The target was a bacterial WYL domain containing protein, or possibly one domain of it: MIPKTREEAIQRLSANLCEVVFRKKTTGDVRQMECTLDPQHMPIGTFQSLGNLDRYELQSDIVPVWDTGKSAWRSFDIKTVLNFDVISE

The starting binder was a 122-residue nanobody: QVQLQESGGGLVQPGGSLTLSCAASGYTSSILLMGWFRQAPGKENEGVAAILVLNGRTTYADSVKGRFTISRDNAKDTVYLRMNSLKPEDTAIYYCASINLPRGAALPASYWGQGTQVTVSS

A model of the two together, with the target as the first chain:
């Protein structure tokens, strides 16, 4: 079941490793990403990879995640999601 | 936007115990993850433990598993690191850190405390 809101997606990602398929609006490309917000599925060093960011931009549909395949922080727009599966709890 | 203040460091003998505290203040409802990191003299900063605020799930570095416990008091915006069976190699400055995800934010942010010294010496 695809989460309908950013908050629902964050709750699911916080307890699971997920596979998210989404479309990039700028290119039309379909992207597949294994991602999570659950510390049991990511290295502790993820805190260090952000650095000290003092600003953020408010965007109600953007979900930030840890991309386990690329070992990097990524994001996607919840409204462009084509599929959203739990891979591992 | 958040401030993190560590406390509880000190001098202990090998085999002893110590509990560190990290009090968060400011926009604490945006905290997604909190963690403990340490830097020993001449070494790189390393992650020790982390806890997810939403559900309490934890992870630990292999070097501290079974000896250290991270926990959180939901009512006080405070995380703890209980350290048992301390060894000289645990000597370090211990830092509290958070990853924050404010409501509606497009990117997470990280914040760090100023550190508290733990010295394990006979």
């Amino acid at each position: 079941m695809i989460p309908k809101t950013r908050e629902e997606a964050i709750q699911r990602l916080s307890a699971n490793l997920c596979e998210v398929v989404f479309r990039k609006k700028t290119t039309g490309d379909v992207r597949q990403m294994e991602c999570t917000l659950d510390p049991q599925h990511m290295p502790i060093g993820t805190f260090q990879s952000l650095g000290n960011l003092d600003r953020y931009e408010l965007q109600s549909d953007i979900v930030p995640v840890w991309d386990t395949g690329k070992s990097a922080w990524r994001s996607f727009d919840i409204k462009t999601v084509l599929n959203f599966d739990v891979i591992s709890e | 936007q958040v401030q993190l203040q560590e406390s509880g460091g000190g001098l202990v003998q090998p085999g002893g115990s110590l509990t560190l505290s990290c009090a968060a203040s400011g926009y604490t409802s945006s905290i997604l993850l909190m963690g403990w990191f340490r830097q020993a003299p001449g070494k790189e900063n390393e992650g020790v433990a982390a806890i997810l605020v939403l559900n309490g799930r934890t992870t630990y570095a292999d070097s501290v598993k079974g000896r250290f416990t991270i926990s959180r008091d939901n009512a006080k915006d405070t995380v703890y690191l209980r350290m048992n069976s301390l060894k000289p190699e645990d000597t370090a400055i211990y830092y509290c850190a958070s990853i924050n995800l404010p409501r509606g934010a497009a990117l997470p942010a990280s914040y760090w405390g100023q550190g508290t010294q733990v010295t394990v010496s006979s």

Residues are numbered sequentially along each chain, without an antibody numbering scheme. All structures and binding outcomes here were predicted by computer, and none was measured.

The site combined a largely hydrophobic patch, including the target's Ile44, Phe47, Leu50 and Trp73, with a loop running from Leu37 to Gln40. The nanobody's framework and CDR3 covered the patch, while CDR1 and CDR2 met the loop. CDR2 also reached a target helix at Gln11 and Ser14, and CDR3 extended along the target's stretch from Leu53 to Gln59. Each variant was built on the working design, meaning the best so far, and compared with it.

## Variant 1: position 57

Changing arginine 57 to valine in CDR2 weakened the modelled interaction. The arginine had formed a salt bridge with the target's Asp38 and a hydrogen bond to Gln40. Valine's short hydrocarbon side chain can do neither, a plausible cause, although the variant's pose was too uncertain to read contacts from. Arginine stayed.

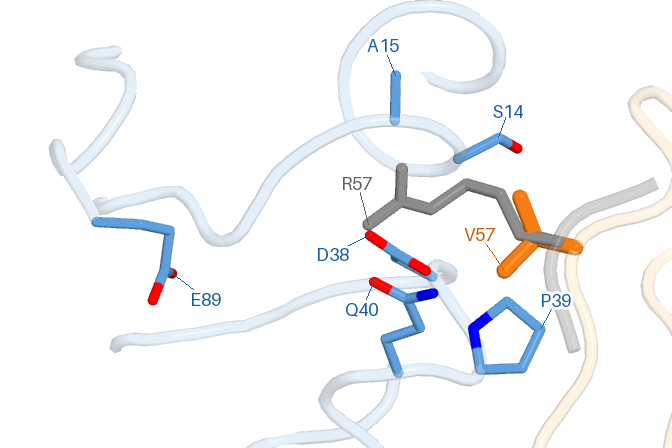
Arginine 57 to valine near Asp38 and Gln40, with the old side chain gray, the new one orange and target residues blue. Only one of the repeated predictions is pictured each time, with dashes for its possible hydrogen bonds; the description keeps to bonds found in a majority of the models.

## Variant 2: position 33

With leucine 33 changed to methionine in CDR1, the modelled interface improved. Leucine had rested against the target's Pro39 and Phe47, and methionine kept those neighbors while reaching Leu37 and Met42. Its longer, flexible side chain may have followed this hydrophobic surface more closely. Met33 entered the working design.

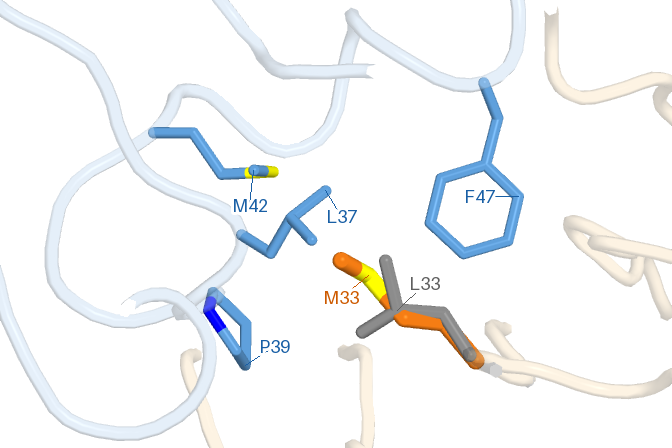
Leucine 33 to methionine beside the target's Leu37, Pro39, Met42 and Phe47.

## Variant 3: position 105

Switching alanine 105 to tyrosine in CDR3 made the modelled interaction stronger. Alanine had touched the target's Tyr56 and hydrogen-bonded to Arg6 through its backbone. Tyrosine instead lay against Leu53 and Arg55, hydrogen-bonding to the latter; a broad ring with a polar tip suits such mixed surroundings. The binder's Arg103 also gained a salt bridge with the target's Glu7, despite approaching the like-charged Arg6, so the benefit may have been shared along the loop. Tyr105 was kept.

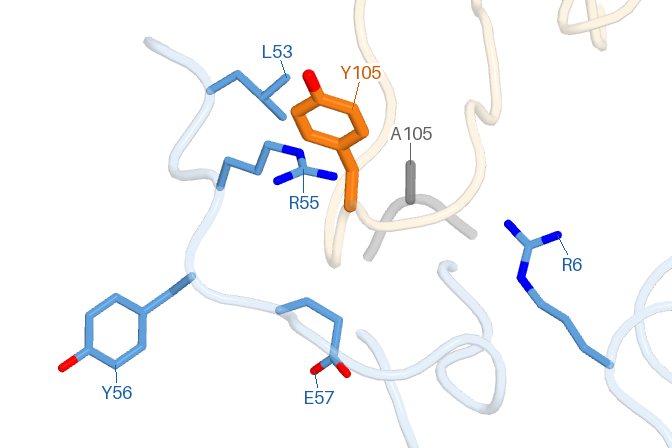
Alanine 105 to tyrosine with the target's Arg6, Leu53, Arg55 and Tyr56.

## Variant 4: positions 105, 106 and 110

This variant combined tyrosine 105 to aspartate, alanine 106 to glycine and serine 110 to alanine, and the modelled interface deteriorated. Asp105 found no lasting partner, Gly106 lost alanine's contact with the target's Glu57, and the binder's Arg103 lost its salt bridge. Ala110 stayed against the target's Leu50 and added a backbone hydrogen bond to Gly51. The blame could not be assigned from this variant alone, and all three substitutions were dropped.

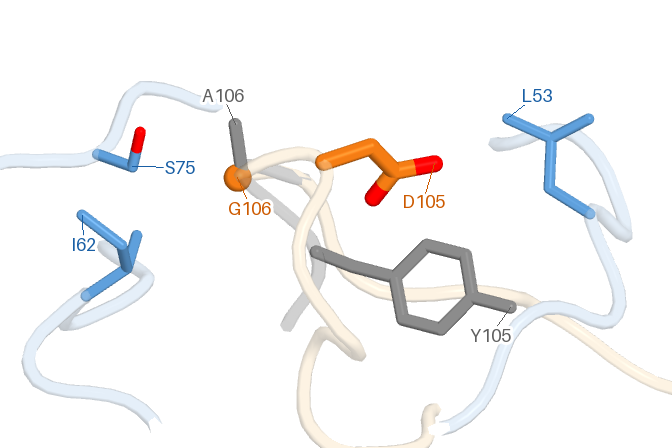
Tyrosine 105 to aspartate and alanine 106 to glycine near the target's Leu53, Ile62 and Ser75, with the old binder overlaid on the new pose.

## Variant 5: position 55

Asparagine 55 to glutamine, in CDR2, left the modelled interaction much weaker. Asparagine had hydrogen-bonded to the backbone of the target's Ser14, whereas glutamine merely leaned on that residue. The binder's Leu54 also lost the target's Gln11, and Arg103 again lost its salt bridge. One extra methylene probably put the amide out of register. Asn55 remained.

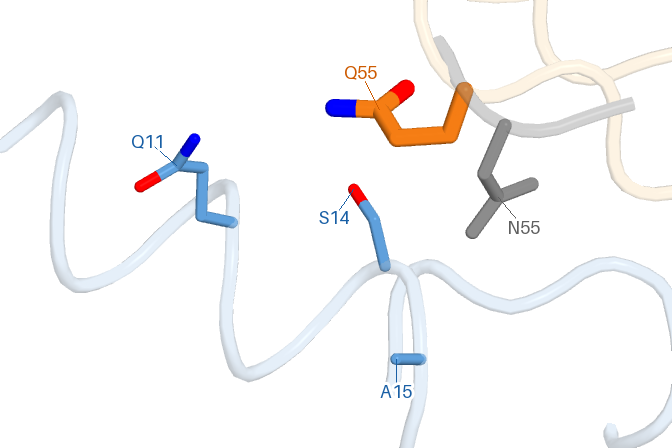
Asparagine 55 to glutamine beside the target's Gln11, Ser14 and Ala15.

## Variant 6: position 102

The modelled interface improved on changing proline 102 to leucine in CDR3. Proline had only grazed the target's Arg6, and leucine only grazed Leu53, so the contacts did not explain the gain. Removing proline's backbone constraint may have let the loop settle differently. Leu102 was carried forward.

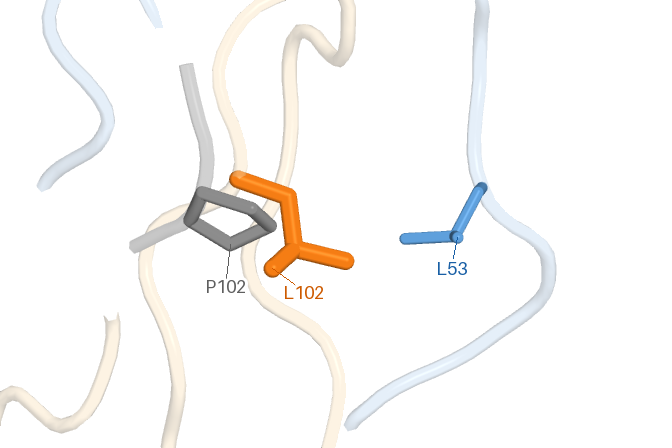
Proline 102 to leucine near the target's Leu53.

## Variant 7: position 110

Serine 110 to tyrosine, late in CDR3, weakened the modelled interaction. The residue traded the target's Leu50 for Phe47. Meanwhile the binder's Phe37 lost the target's Ile44, its Ala50 lost Phe47, and its Asn45 lost a hydrogen bond to Gln48. The bulky ring seemed to disturb more packing than it supplied, and serine was retained.

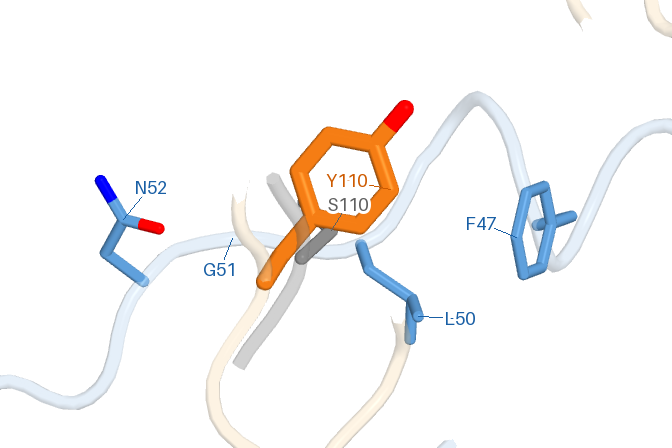
Serine 110 to tyrosine with the target's Phe47, Leu50 and Gly51.

## Variant 8: position 55

When asparagine 55 was changed to aspartate, the modelled interface deteriorated sharply. The hydrogen bond to the target's Ser14 backbone vanished, and nothing consistent replaced it. Aspartate matches asparagine in size but cannot donate a hydrogen bond to a backbone carbonyl. Together with the glutamine result, this suggested a need for both a donor and the right length. Asn55 stayed.

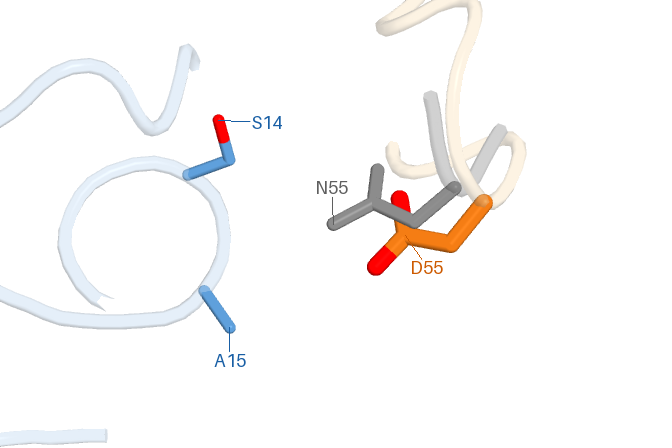
Asparagine 55 to aspartate beside the target's Ser14 and Ala15.

## Variant 9: position 105

Tyrosine 105 to aspartate, this time alone, made the modelled interaction far weaker. Tyrosine's packing against the target's Leu53 and Arg55 dwindled to glancing contact. An acid might seem a natural partner for Arg55, but no salt bridge appeared, and the ring's broad surface was probably worth more than the charge. The working design kept tyrosine.

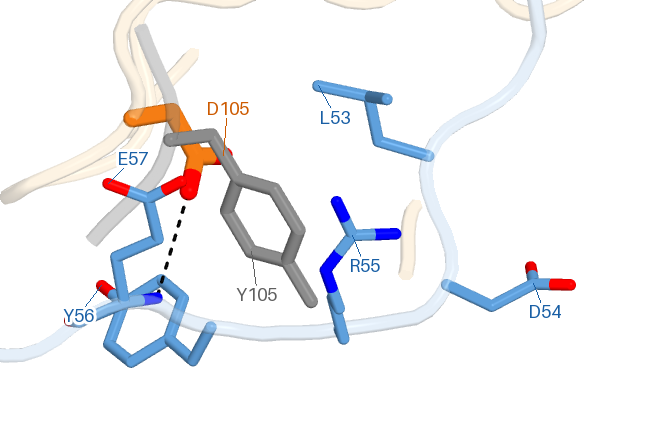
Tyrosine 105 to aspartate along the target's loop from Leu53 to Glu57.

## Variant 10: positions 103, 105 and 109

Arginine 103 to proline, tyrosine 105 to alanine and alanine 109 to serine together caused a large deterioration in the modelled interface. Pro103 gave up the salt bridge to the target's Glu7 and the hydrogen bond to Ser60, while Ala105 lost the ring's packing. Ser109 exchanged side-chain contact with the target's Leu53 for a hydrogen bond to its backbone. Any of these could have contributed, and none was kept.

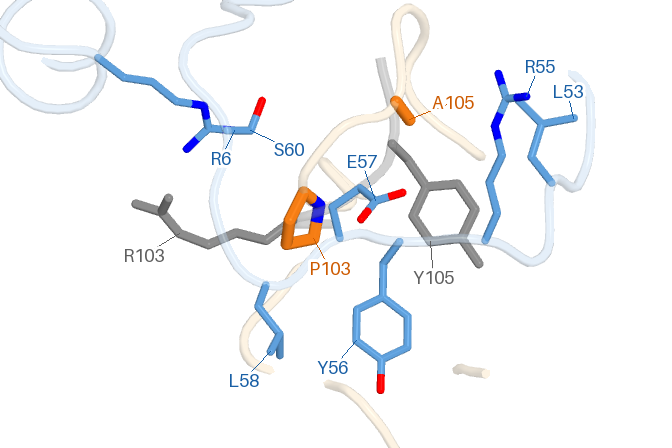
Arginine 103 to proline and tyrosine 105 to alanine near the target's Leu53, Arg55, Tyr56 and Ser60.

## Variant 11: position 57

The modelled interaction became much weaker with arginine 57 changed to isoleucine. Isoleucine sat against the target's Asp38, Pro39 and Gln40, but without the salt bridge or hydrogen bond. Covering polar groups with hydrocarbon costs them water and offers no partner in return, which likely explained the loss. Arg57 remained.

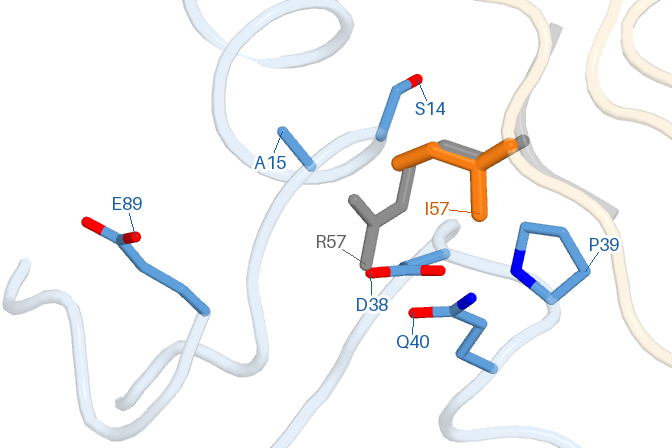
Arginine 57 to isoleucine beside the target's Asp38, Pro39 and Gln40.

## Variant 12: position 33

Reverting methionine 33 to leucine left the modelled interface essentially unchanged. Methionine had been touching the target's Met42 and Phe47, and leucine touched Pro39 and Phe47. Methionine's earlier advantage thus seemed to depend on the rest of the binder, since either hydrophobic residue served here. The working design held on to Met33.

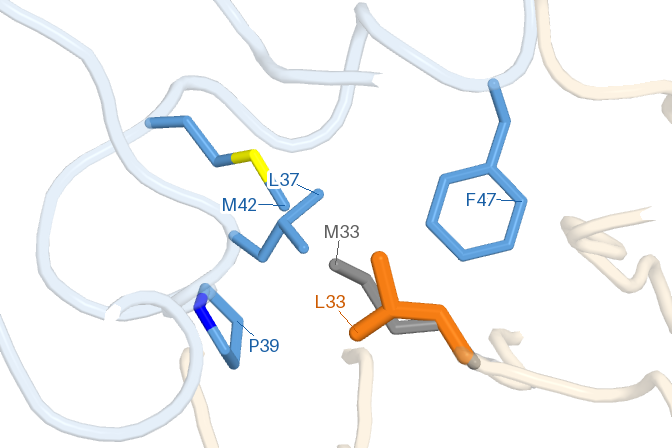
Methionine 33 to leucine with the target's Pro39, Met42 and Phe47.

## Variant 13: position 57

Arginine 57 to glutamine gave a weaker modelled interaction. Glutamine preserved the hydrogen bond to the target's Gln40 but lost the packing and salt bridge at Asp38. Its loss was milder than isoleucine's, suggesting that the hydrogen bond had value but could not stand in for the charge pair. Arginine was retained.

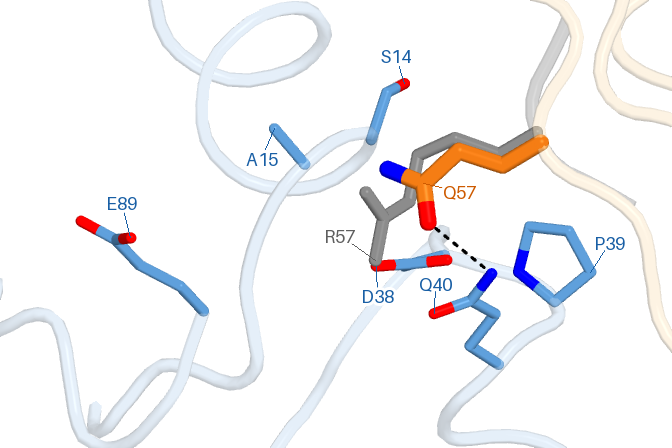
Arginine 57 to glutamine near the target's Asp38 and Gln40.

## Variant 14: position 99

With isoleucine 99 changed to tryptophan in CDR3, the modelled interface deteriorated markedly. Isoleucine had nestled among the target's Phe47, Leu50 and Trp73. Tryptophan held only Phe47, adding a hydrogen bond to its backbone, while the binder's Met33, Phe37 and Asn45 all lost contacts. The double ring was probably too large for the space. Ile99 stayed.

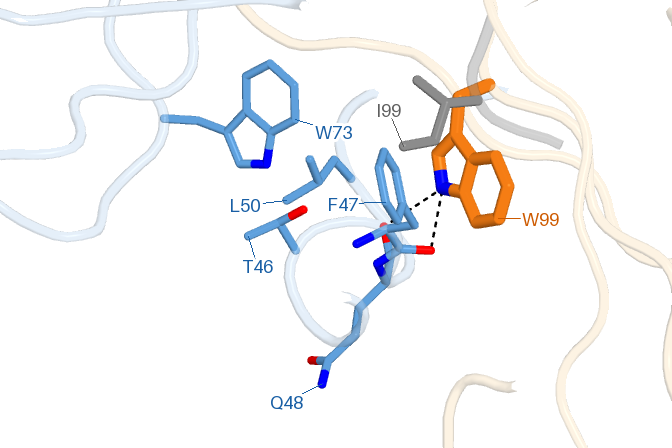
Isoleucine 99 to tryptophan among the target's Phe47, Leu50 and Trp73.

## Variant 15: position 106

Alanine 106 to glycine, on its own, weakened the modelled interaction. Both residues only brushed the target's Ile62, Pro64, Arg74 and Ser75, so the contacts offered no explanation. Glycine may have made CDR3 too flexible. Alanine remained in place.

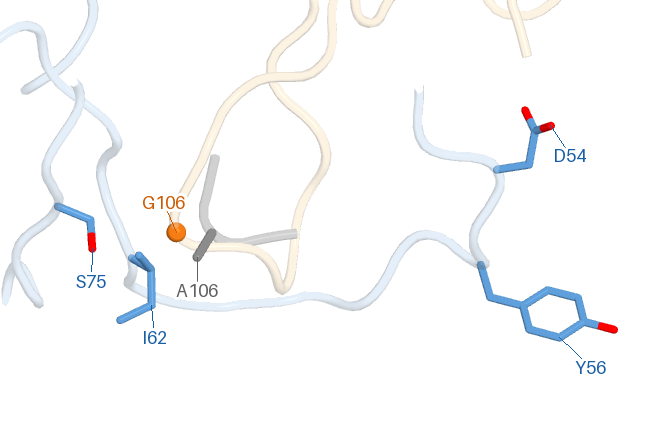
Alanine 106 to glycine near the target's Ile62 and Ser75.

## Variant 16: position 105

Taking tyrosine 105 back to alanine made the modelled interface deteriorate. Alanine lost the target's Leu53 and scarcely reached Arg55. New hydrogen bonds from the binder's Ser110 to the target backbone at Leu50 and Gly51 evidently did not compensate. The result supported the ring's value, and Tyr105 stayed.

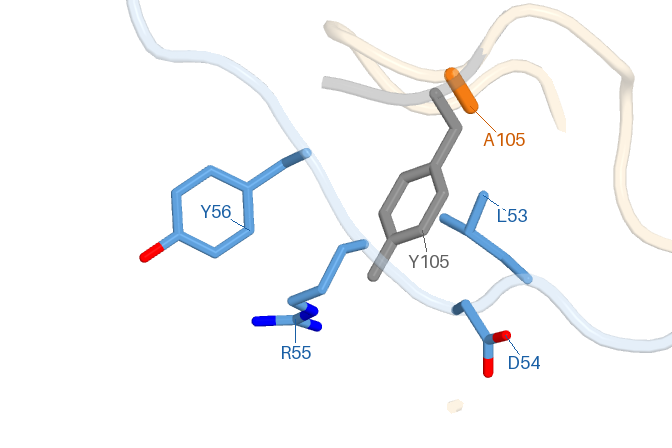
Tyrosine 105 to alanine beside the target's Leu53, Arg55 and Tyr56.

## Variant 17: positions 32, 52 and 99

Leucine 32 to histidine, leucine 52 to valine and isoleucine 99 to leucine, spanning all three CDRs, strengthened the modelled interaction. His32 kept contact with the target's Leu37 and added a hydrogen bond to its backbone, which leucine's side chain cannot make. Val52 retained the target's Pro39 but released Ser14, and Leu99 retained Phe47 and Trp73 but released Leu50.

Elsewhere, the binder's Leu101 gained contact with the target's Leu37 and a backbone hydrogen bond to Arg6, while Arg57 reached Ala15. The new hydrogen bonds may have helped, but no substitution was tested alone. All three joined the working design.

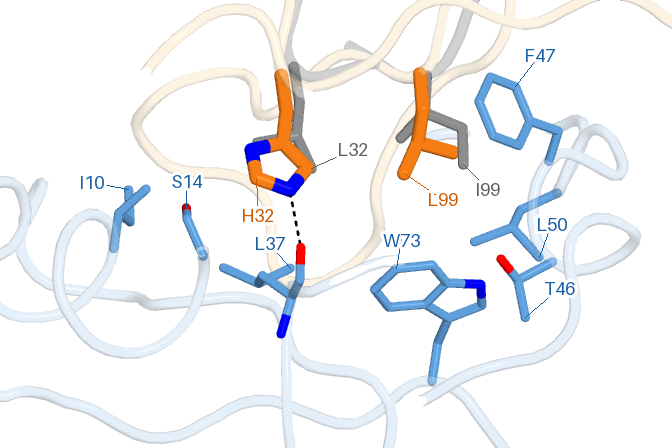
Isoleucine 99 to leucine and leucine 32 to histidine with the target's Leu37, Phe47, Leu50 and Trp73.

## Variant 18: position 109

The modelled interaction weakened after alanine 109 in CDR3 was changed to glycine. Alanine's methyl group had rested on the target's Leu53, whereas glycine only skimmed Leu50. The binder's Tyr105 lost Leu53 too, and Leu101 shifted from the target's Ile10 and Leu37 to Trp73. That small methyl may have helped seat the whole loop, and it was kept.

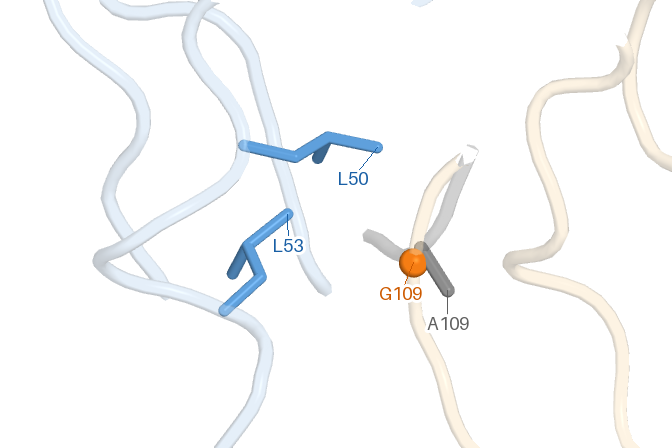
Alanine 109 to glycine near the target's Leu50 and Leu53.

## Variant 19: positions 57, 105 and 109

Combining arginine 57 to asparagine, tyrosine 105 to arginine and alanine 109 to leucine made the modelled interface deteriorate steeply. Asn57 lost the bonds to the target's Asp38 and Gln40. Arg105 still touched Leu53 but lost Tyr56 and brought positive charge close to the target's Arg55. Leu109 maintained contact with Leu53. The losses at 57 and 105 echoed earlier variants, though the effects could not be separated. None was adopted.

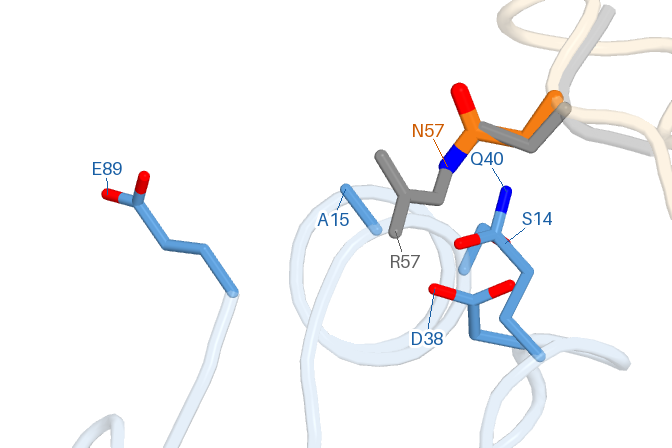
Arginine 57 to asparagine near the target's Ala15, Asp38 and Gln40.

## The resulting design

The best design overall came from variant 17: QVQLQESGGGLVQPGGSLTLSCAASGYTSSIHMMGWFRQAPGKENEGVAAIVVLNGRTTYADSVKGRFTISRDNAKDTVYLRMNSLKPEDTAIYYCASLNLLRGYALPASYWGQGTQVTVSS

It differed from the start by His32, Met33, Val52, Leu99, Leu102 and Tyr105. Its modelled interaction was far stronger than the starting nanobody's, and its interface was predicted with confidence.

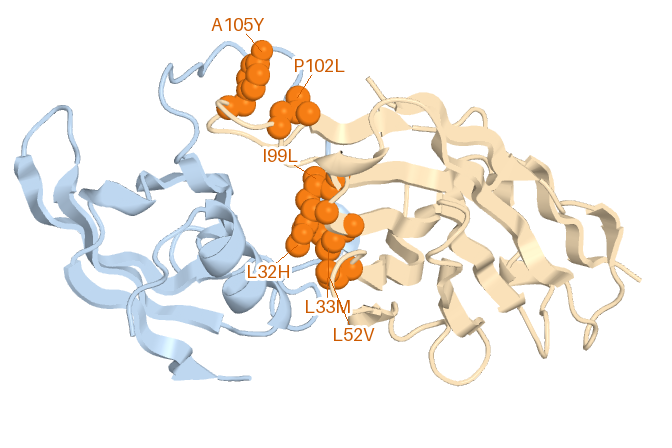
The final complex, with the target pale blue, the binder pale orange and side chains that differ from the start as orange spheres.

## What this target wants

The predictions favored a closely fitted hydrophobic center around the target's Phe47, supplied by the binder's Met33, Phe37, Ala50, Ala97, Leu99 and Trp112. Methionine or leucine served at 33, and a medium aliphatic side chain suited 99. Large aromatics at 99 or 110 disturbed neighboring contacts and were disfavored.

In CDR2, the predictions favored specific polar partners: arginine at 57 for the target's Asp38 and Gln40, and asparagine at 55 for the Ser14 backbone. Every replacement tried at either position fared worse, even close chemical relatives of asparagine.

In CDR3, they favored tyrosine at 105 and alanine at 109 against the target's Leu53, and leucine over proline at 102. Alanine or aspartate at 105 and glycine at 106 or 109 were choices to avoid. Arg103's salt bridge to the target's Glu7 and His32's hydrogen bond to Leu37 also featured in the best predicted interface, although neither residue's contribution was isolated.